# Edits to a minibinder against a DUF3310 domain-containing protein

Target, a DUF3310 domain-containing protein: MVNSPPHYNQGAVECIDAIQAQLTTEEFVGYLRGTIAKYNWRLMLKSDPHEDAQKMAWYQAKLIEVLSAE

Starting design, an 89-residue minibinder: DDESDEDLSEELSESLSYSSLFQIAARIFAEAWLRAEVALERGELEAARYLEQILESAVSILLRVLEKGDREEVEEYIEEVREALSGYR

Predicted complex (target, then binder):
């Protein structure tokens, strides 16, 4: 079983910050929404979807932050 | 044989297996996701924020189902989210 990294949010934040820096806000919202939809679709295909649902929650919270900053 | 399918799909919220609750939450997610897409395309940011909060709740339900959370609490949460989604106009 994969434990959450000690600071899971930190690793994902670094990657997502690089992506965000290369995109407009509108493009970044689209990226977040598409990523979330991908994990939702994967839930139907995997025998152990729990990690994907956790990723959905993480990206969903980020999306709300981005939309609230405007 | 087919006459019970509609009743099954509509009455499952009363006492559902975790598999059925998972599918219900996923359908709520898909509906809210599409409505949020439309709101964002129209520049309706308040609507999009509200719908994205519904999506966050739907993901929380998915996690609770996968973690075998208390079934009655999950069913209540599903009904709250469904009402929030259907009541948004």
């Amino acid at each position: 079983m994969v434990n959450s990294p000690p600071h899971y949010n930190q690793g994902a934040v670094e990657c997502i910050d690089a992506i965000q820096a290369q995109l407009t806000t509108e493009e970044f919202v689209g990226y977040l929404r598409g990523t979330i939809a991908k994990y939702n679709w994967r839930l139907m295909l995997k025998s152990d979807p729990h990690e994907d649902a956790q990723k959905m929650a993480w990206y969903q919270a980020k999306l709300i932050e981005v939309l609230s900053a405007e | 044989d087919d006459e019970s399918d509609e009743d099954l799909s509509e009455e499952l919220s009363e006492s559902l297996s975790y598999s059925s609750l998972f599918q219900i939450a996923a359908r709520i997610f898909a509906e809210a996701w599409l409505r949020a897409e439309v709101a964002l395309e129209r520049g309706e940011l308040e609507a999009a924020r509200y719908l994205e909060q519904i999506l966050e709740s739907a993901v929380s339900i998915l996690l609770r189902v996968l973690e075998k959370g208390d079934r009655e609490e999950v069913e209540e949460y599903i009904e709250e989210v469904r009402e929030a989604l259907s009541g948004y106009r």

The site is largely helical. On the target it combines nonpolar residues, including Ile36, Leu43, Met56, Ile64 and Leu67, with polar Arg33, Asn40, His50 and Gln60. The binder covers it with its first two helices. All structures and binding effects described here are computed, not measured.

Each mutant is made from, and compared with, the best design so far. Edited positions always belong to the binder.

## Phenylalanine 22 to methionine

Phe22, in the first helix, rests against the target's Leu43. Replacing it with methionine is predicted to improve binding greatly, and the edit is carried forward.

Met22 has no steady target contact, but the binder's Ala26 gains a hydrogen bond from its backbone to the target's Asn40 and a contact with the target's Met44. Exchanging a rigid ring for a flexible chain may let the helix settle more favorably.

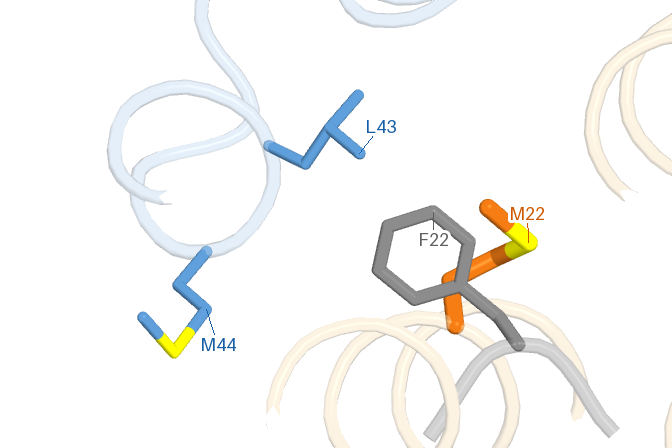
Phenylalanine 22 to methionine, with the old side chain in gray, the new one in orange and the target's Leu43 and Met44 in blue. Throughout, dashed lines are the polar contacts of just the one model drawn; some don't hold up in repeat predictions, and the text doesn't count them.

## Glutamate 52 to aspartate

Glu52, in the second helix, forms a salt bridge with the target's Arg33, hydrogen-bonds to its Gln60 through both backbone and side chain, and lies against its Leu63 and Leu67. Aspartate here is expected to reduce affinity sharply.

The salt bridge survives, but the side-chain bond to Gln60 and the Leu63 contact disappear. The binder's Arg49 also stops packing against the target's Leu67, while the binder's Leu62 gains contact with the target's Ala53. Aspartate has the same charge but is one methylene shorter, so reach probably matters.

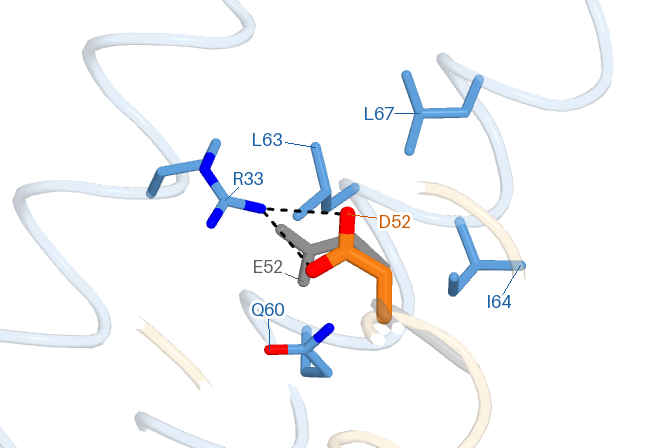
Glutamate 52 to aspartate, with the target's Arg33, Gln60, Leu63 and Leu67.

## Tryptophan 33 to aspartate

Trp33, in the first helix, lies against the target's Arg33 and Ala37 and exchanges hydrogen bonds with that arginine. The predicted effect of aspartate is strongly negative.

The mutant cannot be placed reliably on the target. Although a carboxylate could pair with arginine, it probably cannot replace the broad surface and hydrogen-bond donor of the indole ring.

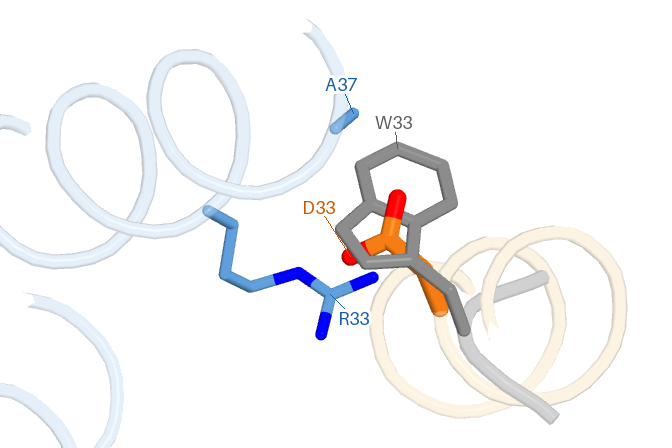
Tryptophan 33 to aspartate, laid onto the earlier pose beside the target's Arg33 and Ala37.

## Tryptophan 33 to aspartate, glutamate 52 to alanine and glutamate 67 to serine

Trp33 and Glu52 both engage the target's Arg33, while Glu67, in the second helix, now only grazes the target's His50. Together, these edits are predicted to destabilize the complex severely.

No dependable binding arrangement emerges. Aspartate 33 already has a large negative effect alone, so the shares of the other edits cannot be read from this mutant.

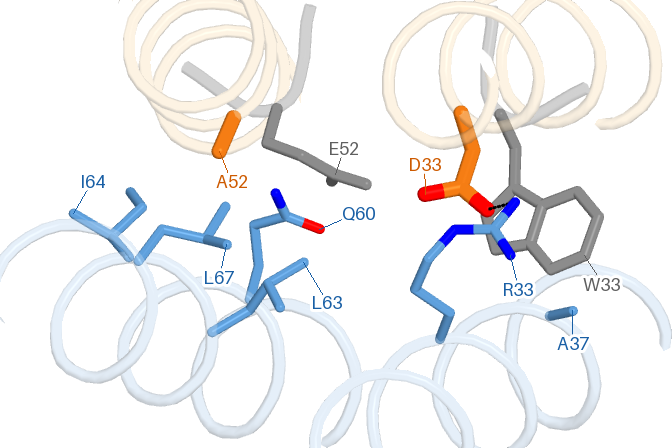
Glutamate 52 to alanine and tryptophan 33 to aspartate, with the target's Arg33, Ala37 and Gln60.

## Alanine 26 to proline, glutamate 37 to phenylalanine and glutamate 52 to phenylalanine

Ala26 contacts the target's Asn40 and Met44, and both glutamates form salt bridges with the target's Arg33. This combination is predicted to diminish binding greatly.

The binder's position becomes uncertain. Proline may distort the first helix, and the phenylalanines remove negative charge around the arginine, but no single cause is isolated.

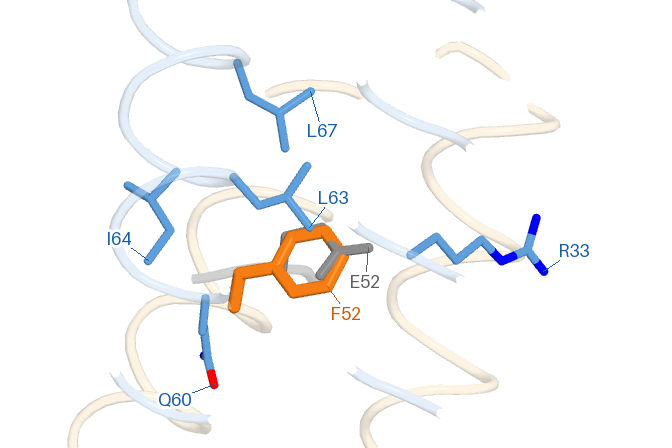
Glutamate 52 to phenylalanine, with the target's Arg33, Gln60 and Leu67.

## Leucine 62 to isoleucine

Leu62, in the second helix, lightly touches the target's Leu43, Ala53 and Met56. Its isomer isoleucine is predicted to impair binding substantially.

Ile62 sits against Leu43 alone, a change in contacts that hardly explains so large an effect. Branching next to the backbone may suit this helix less well.

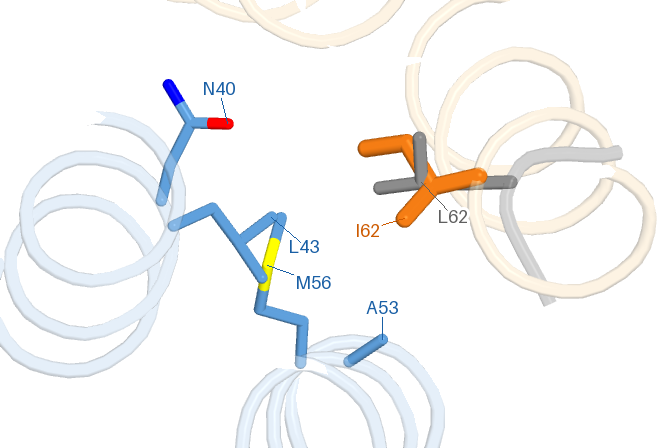
Leucine 62 to isoleucine, with the target's Leu43, Ala53 and Met56.

## Glutamate 67 to serine

Glu67 hydrogen-bonds to the target's His50 in the starting design but only brushes it in the best design so far. With serine as the sole edit, affinity is expected to be much reduced.

The mutant has no well-defined placement. So faint a contact does not account for this, though glutamate's charge or its greater tendency to form helix may contribute.

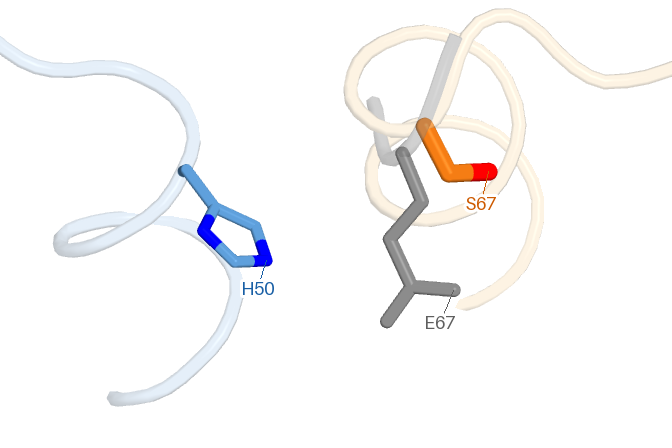
Glutamate 67 to serine, laid onto the earlier pose near the target's His50.

## Glutamate 56 to tyrosine

Glu56, in the second helix, lies along the target's Gln60 and Ile64. Tyrosine is predicted to destabilize the complex markedly.

How the mutant would dock is unclear. The ring may be too bulky for a space that accommodates a slender side chain, or the lost charge may matter.

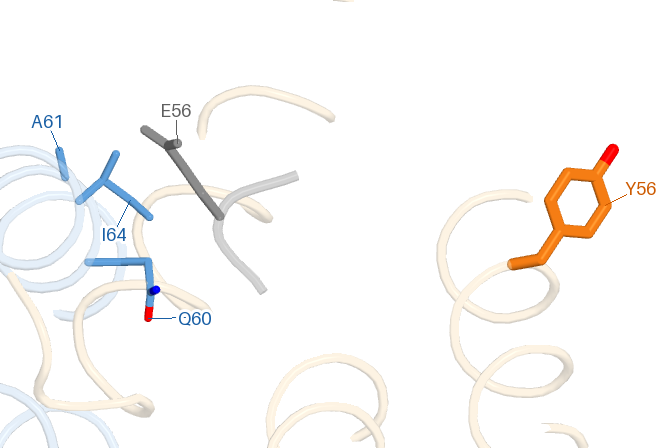
Glutamate 56 to tyrosine, laid onto the earlier pose with the target's Gln60, Ala61 and Ile64.

## Tryptophan 33 to alanine, alanine 36 to leucine and leucine 63 to phenylalanine

Trp33 covers the target's Arg33 and Ala37, Ala36 just reaches that arginine, and the binder's Leu63 meets the target's Ala53 and Gln54. The combined predicted effect is strongly negative.

No reliable model of the complex results. Losing the indole is a plausible cause, as with aspartate 33, but added bulk at either other position could also contribute.

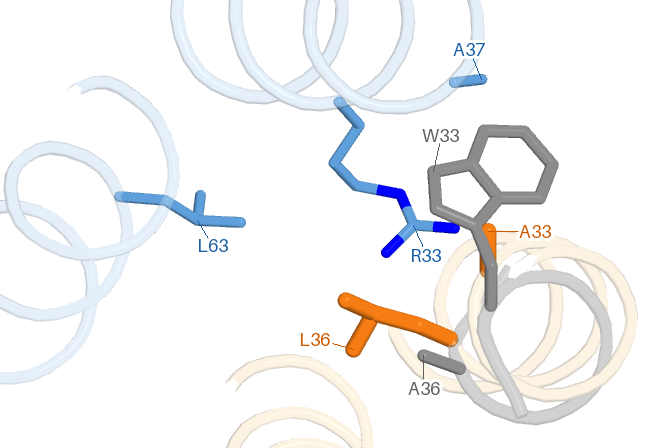
Tryptophan 33 to alanine and alanine 36 to leucine, laid onto the earlier pose with the target's Arg33 and Ala37.

## Glutamate 52 to valine

Glu52 links the target's Arg33 and Gln60 while touching its Leu63 and Leu67. Valine is predicted to impair binding severely.

The binder finds no convincing position. Valine could offer nonpolar contact to the leucines, but it lacks a carboxylate. Taken with the aspartate mutant, this suggests that both length and charge count here.

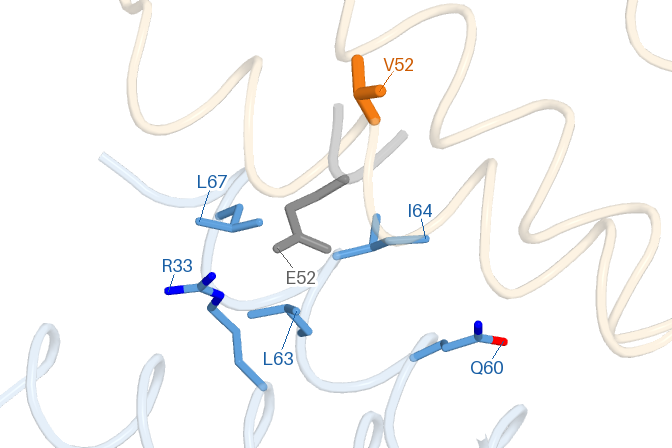
Glutamate 52 to valine, with the target's Arg33, Gln60, Leu63 and Leu67.

## Leucine 66 to serine

Leu66, in the second helix, nestles against the target's Pro49 and His50. A large reduction in affinity is expected with serine.

The binder docks differently, and Ser66 makes no lasting target contact. Leucine's nonpolar bulk probably helps hold this end of the helix against the two rings.

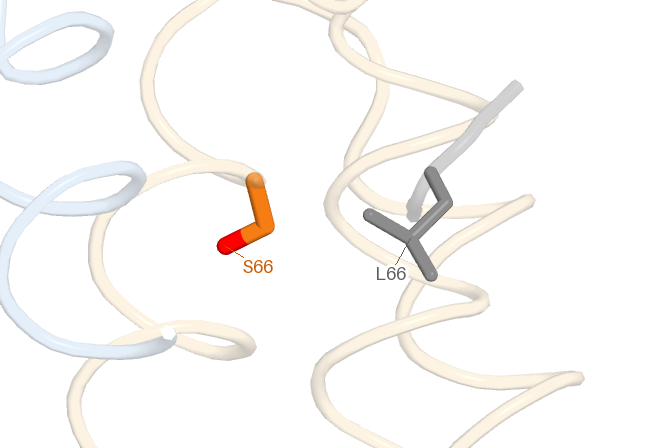
Leucine 66 to serine, with the old binder laid onto the new pose and no target residue close enough to draw.

## Alanine 36 to isoleucine

Ala36, in the first helix, makes only glancing contact with the target's Arg33. Isoleucine is predicted to diminish binding sharply.

The mutant's placement is unresolved. A larger side chain may crowd the arginine or the binder's own helices, which would also fit the earlier mutant containing leucine 36.

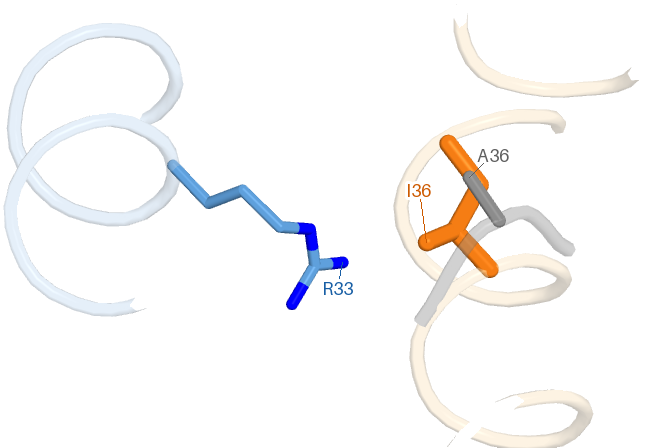
Alanine 36 to isoleucine, beside the target's Arg33.

## Leucine 63 to tyrosine

The binder's Leu63, in the second helix, sits against the target's Ala53 and Gln54. For tyrosine, the predicted effect is large and negative.

No trustworthy arrangement is found. An aromatic ring may fit poorly this close to the target's helix, consistent with the mutant containing phenylalanine 63.

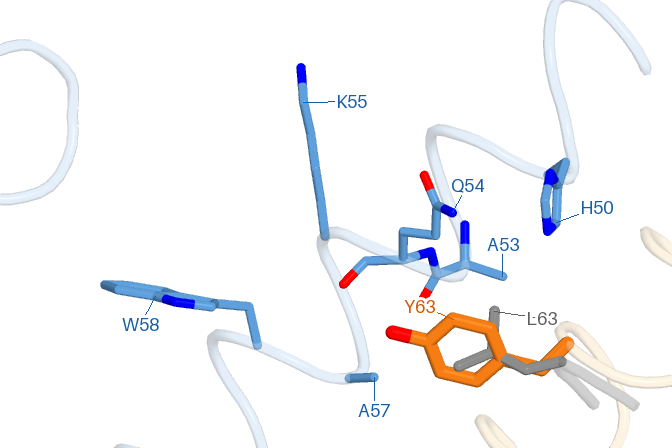
Leucine 63 to tyrosine, laid onto the earlier pose with the target's His50, Ala53, Gln54 and Ala57.

## Glutamine 53 to methionine, glutamate 56 to glutamine and leucine 63 to alanine

Gln53 skims the target's Ile64, Glu56 meets its Gln60 and Ile64, and the binder's Leu63 contacts the target's Ala53 and Gln54. These edits are predicted to destabilize the complex greatly.

The docking is again uncertain. Alanine may leave a gap, and glutamine removes a charge, as tyrosine 56 does, but the contributions cannot be separated.

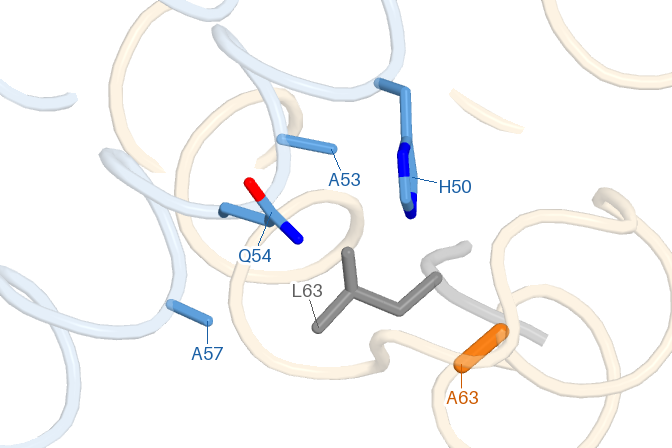
Leucine 63 to alanine, laid onto the earlier pose with the target's Ala53, Gln54 and Ala57.

## Alanine 26 to leucine, phenylalanine 29 to glutamine and valine 59 to phenylalanine

Ala26 contacts the target's Asn40 and Met44. Phe29, also in the first helix, covers the target's Ile36, Asn40 and Met56, and Val59, in the second, meets its Met56 and Ala57. The mutant is expected to have greatly reduced affinity.

Leu26 touches the target's Leu43 and Met44 but loses the Asn40 bond, and Gln29 only brushes Asn40 and Met56. Phe59 extends to the target's Gln60, and the binder's Gln23 hydrogen-bonds to the backbone of the target's Met44. The new contacts may not make up for the lost ring and hydrogen bond, though no edit is isolated.

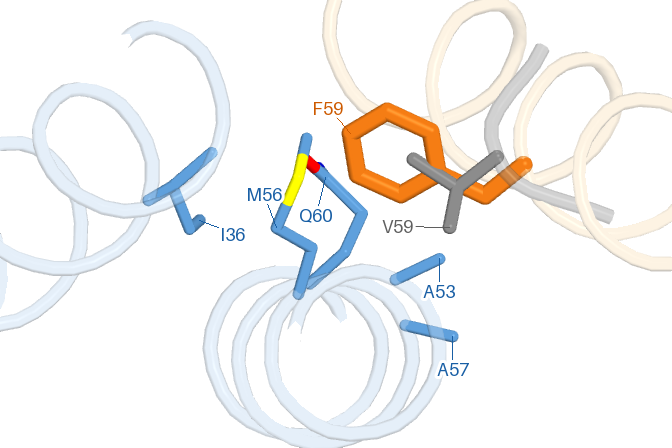
Valine 59 to phenylalanine, with the target's Met56, Ala57 and Gln60.

## Arginine 49 to leucine, leucine 55 to glutamine and glutamate 80 to serine

In the second helix, Arg49 lies against the target's Leu67 and hydrogen-bonds to its backbone, while Leu55 grazes the target's Gln60. Glu80, in the third helix, has no steady target contact. The combination is predicted to boost binding, and all three edits are kept.

Leu49 now meets the target's Ile64, Gln55 lightly touches its Arg33 and Gln60, and Ser80 stays clear of the interface. The binder's Met22 gains the target's Pro49, while Ala26 loses the target's Met44. Leucine beside isoleucine and glutamine near polar residues are both plausible matches, but neither can be credited alone.

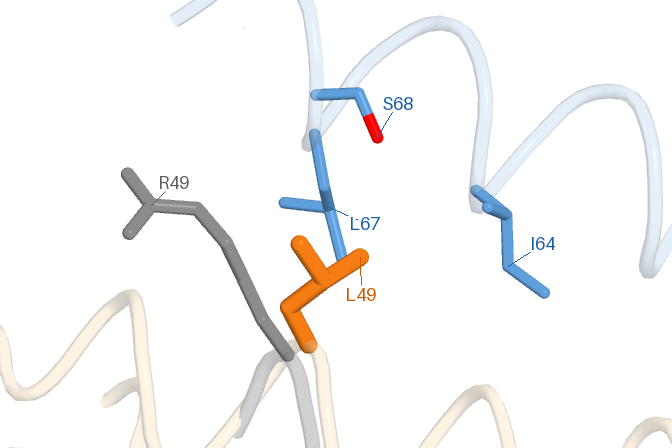
Arginine 49 to leucine, with the target's Ile64, Leu67 and Ser68.

## The resulting design

Best design overall: DDESDEDLSEELSESLSYSSLMQIAARIFAEAWLRAEVALERGELEAALYLEQIQESAVSILLRVLEKGDREEVEEYIESVREALSGYR

It carries Met22, Leu49, Gln55 and Ser80, and is predicted to bind far better than the starting design, with a confidently modelled interface.

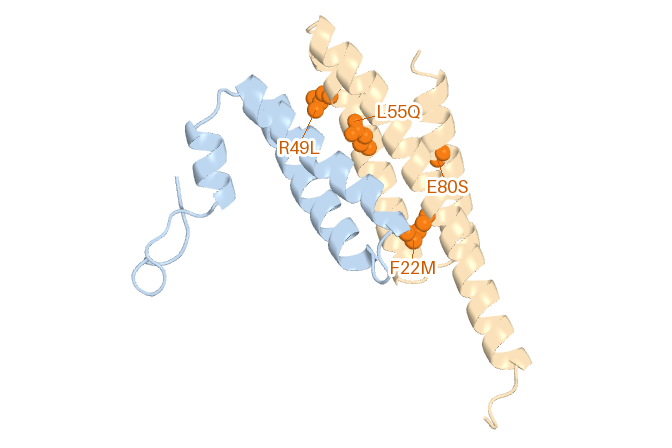
The whole final complex, with the target in pale blue, the binder in pale orange and side chains that differ from the start as orange spheres.

## What this target wants from a binder

The predictions favor tryptophan at binder position 33 and glutamate at 52, both engaging the target's Arg33, with the glutamate also reaching its Gln60. They favor glutamate at 56, along the target's Gln60 and Ile64, and at 67, which hydrogen-bonds to the target's His50 in the final model.

For nonpolar contact, they favor leucine at binder positions 62, 63 and 66, spanning the target's Leu43, Pro49, His50, Ala53 and Met56. Flexible methionine is preferred to phenylalanine at 22, and finally rests against the target's Met44 and Pro49. The binder's Ala26, Phe29 and Val59 also carry the interface, but their support, like that for Leu49 and Gln55, comes only from combined edits.

The predictions argue against shortening or neutralizing the binder's Glu52, removing the ring at 33, enlarging Ala36, placing tyrosine at 56 or 63, and using serine at 66 or 67. Even conservative exchanges, such as aspartate at 52 or isoleucine at 62, are predicted to impair binding greatly.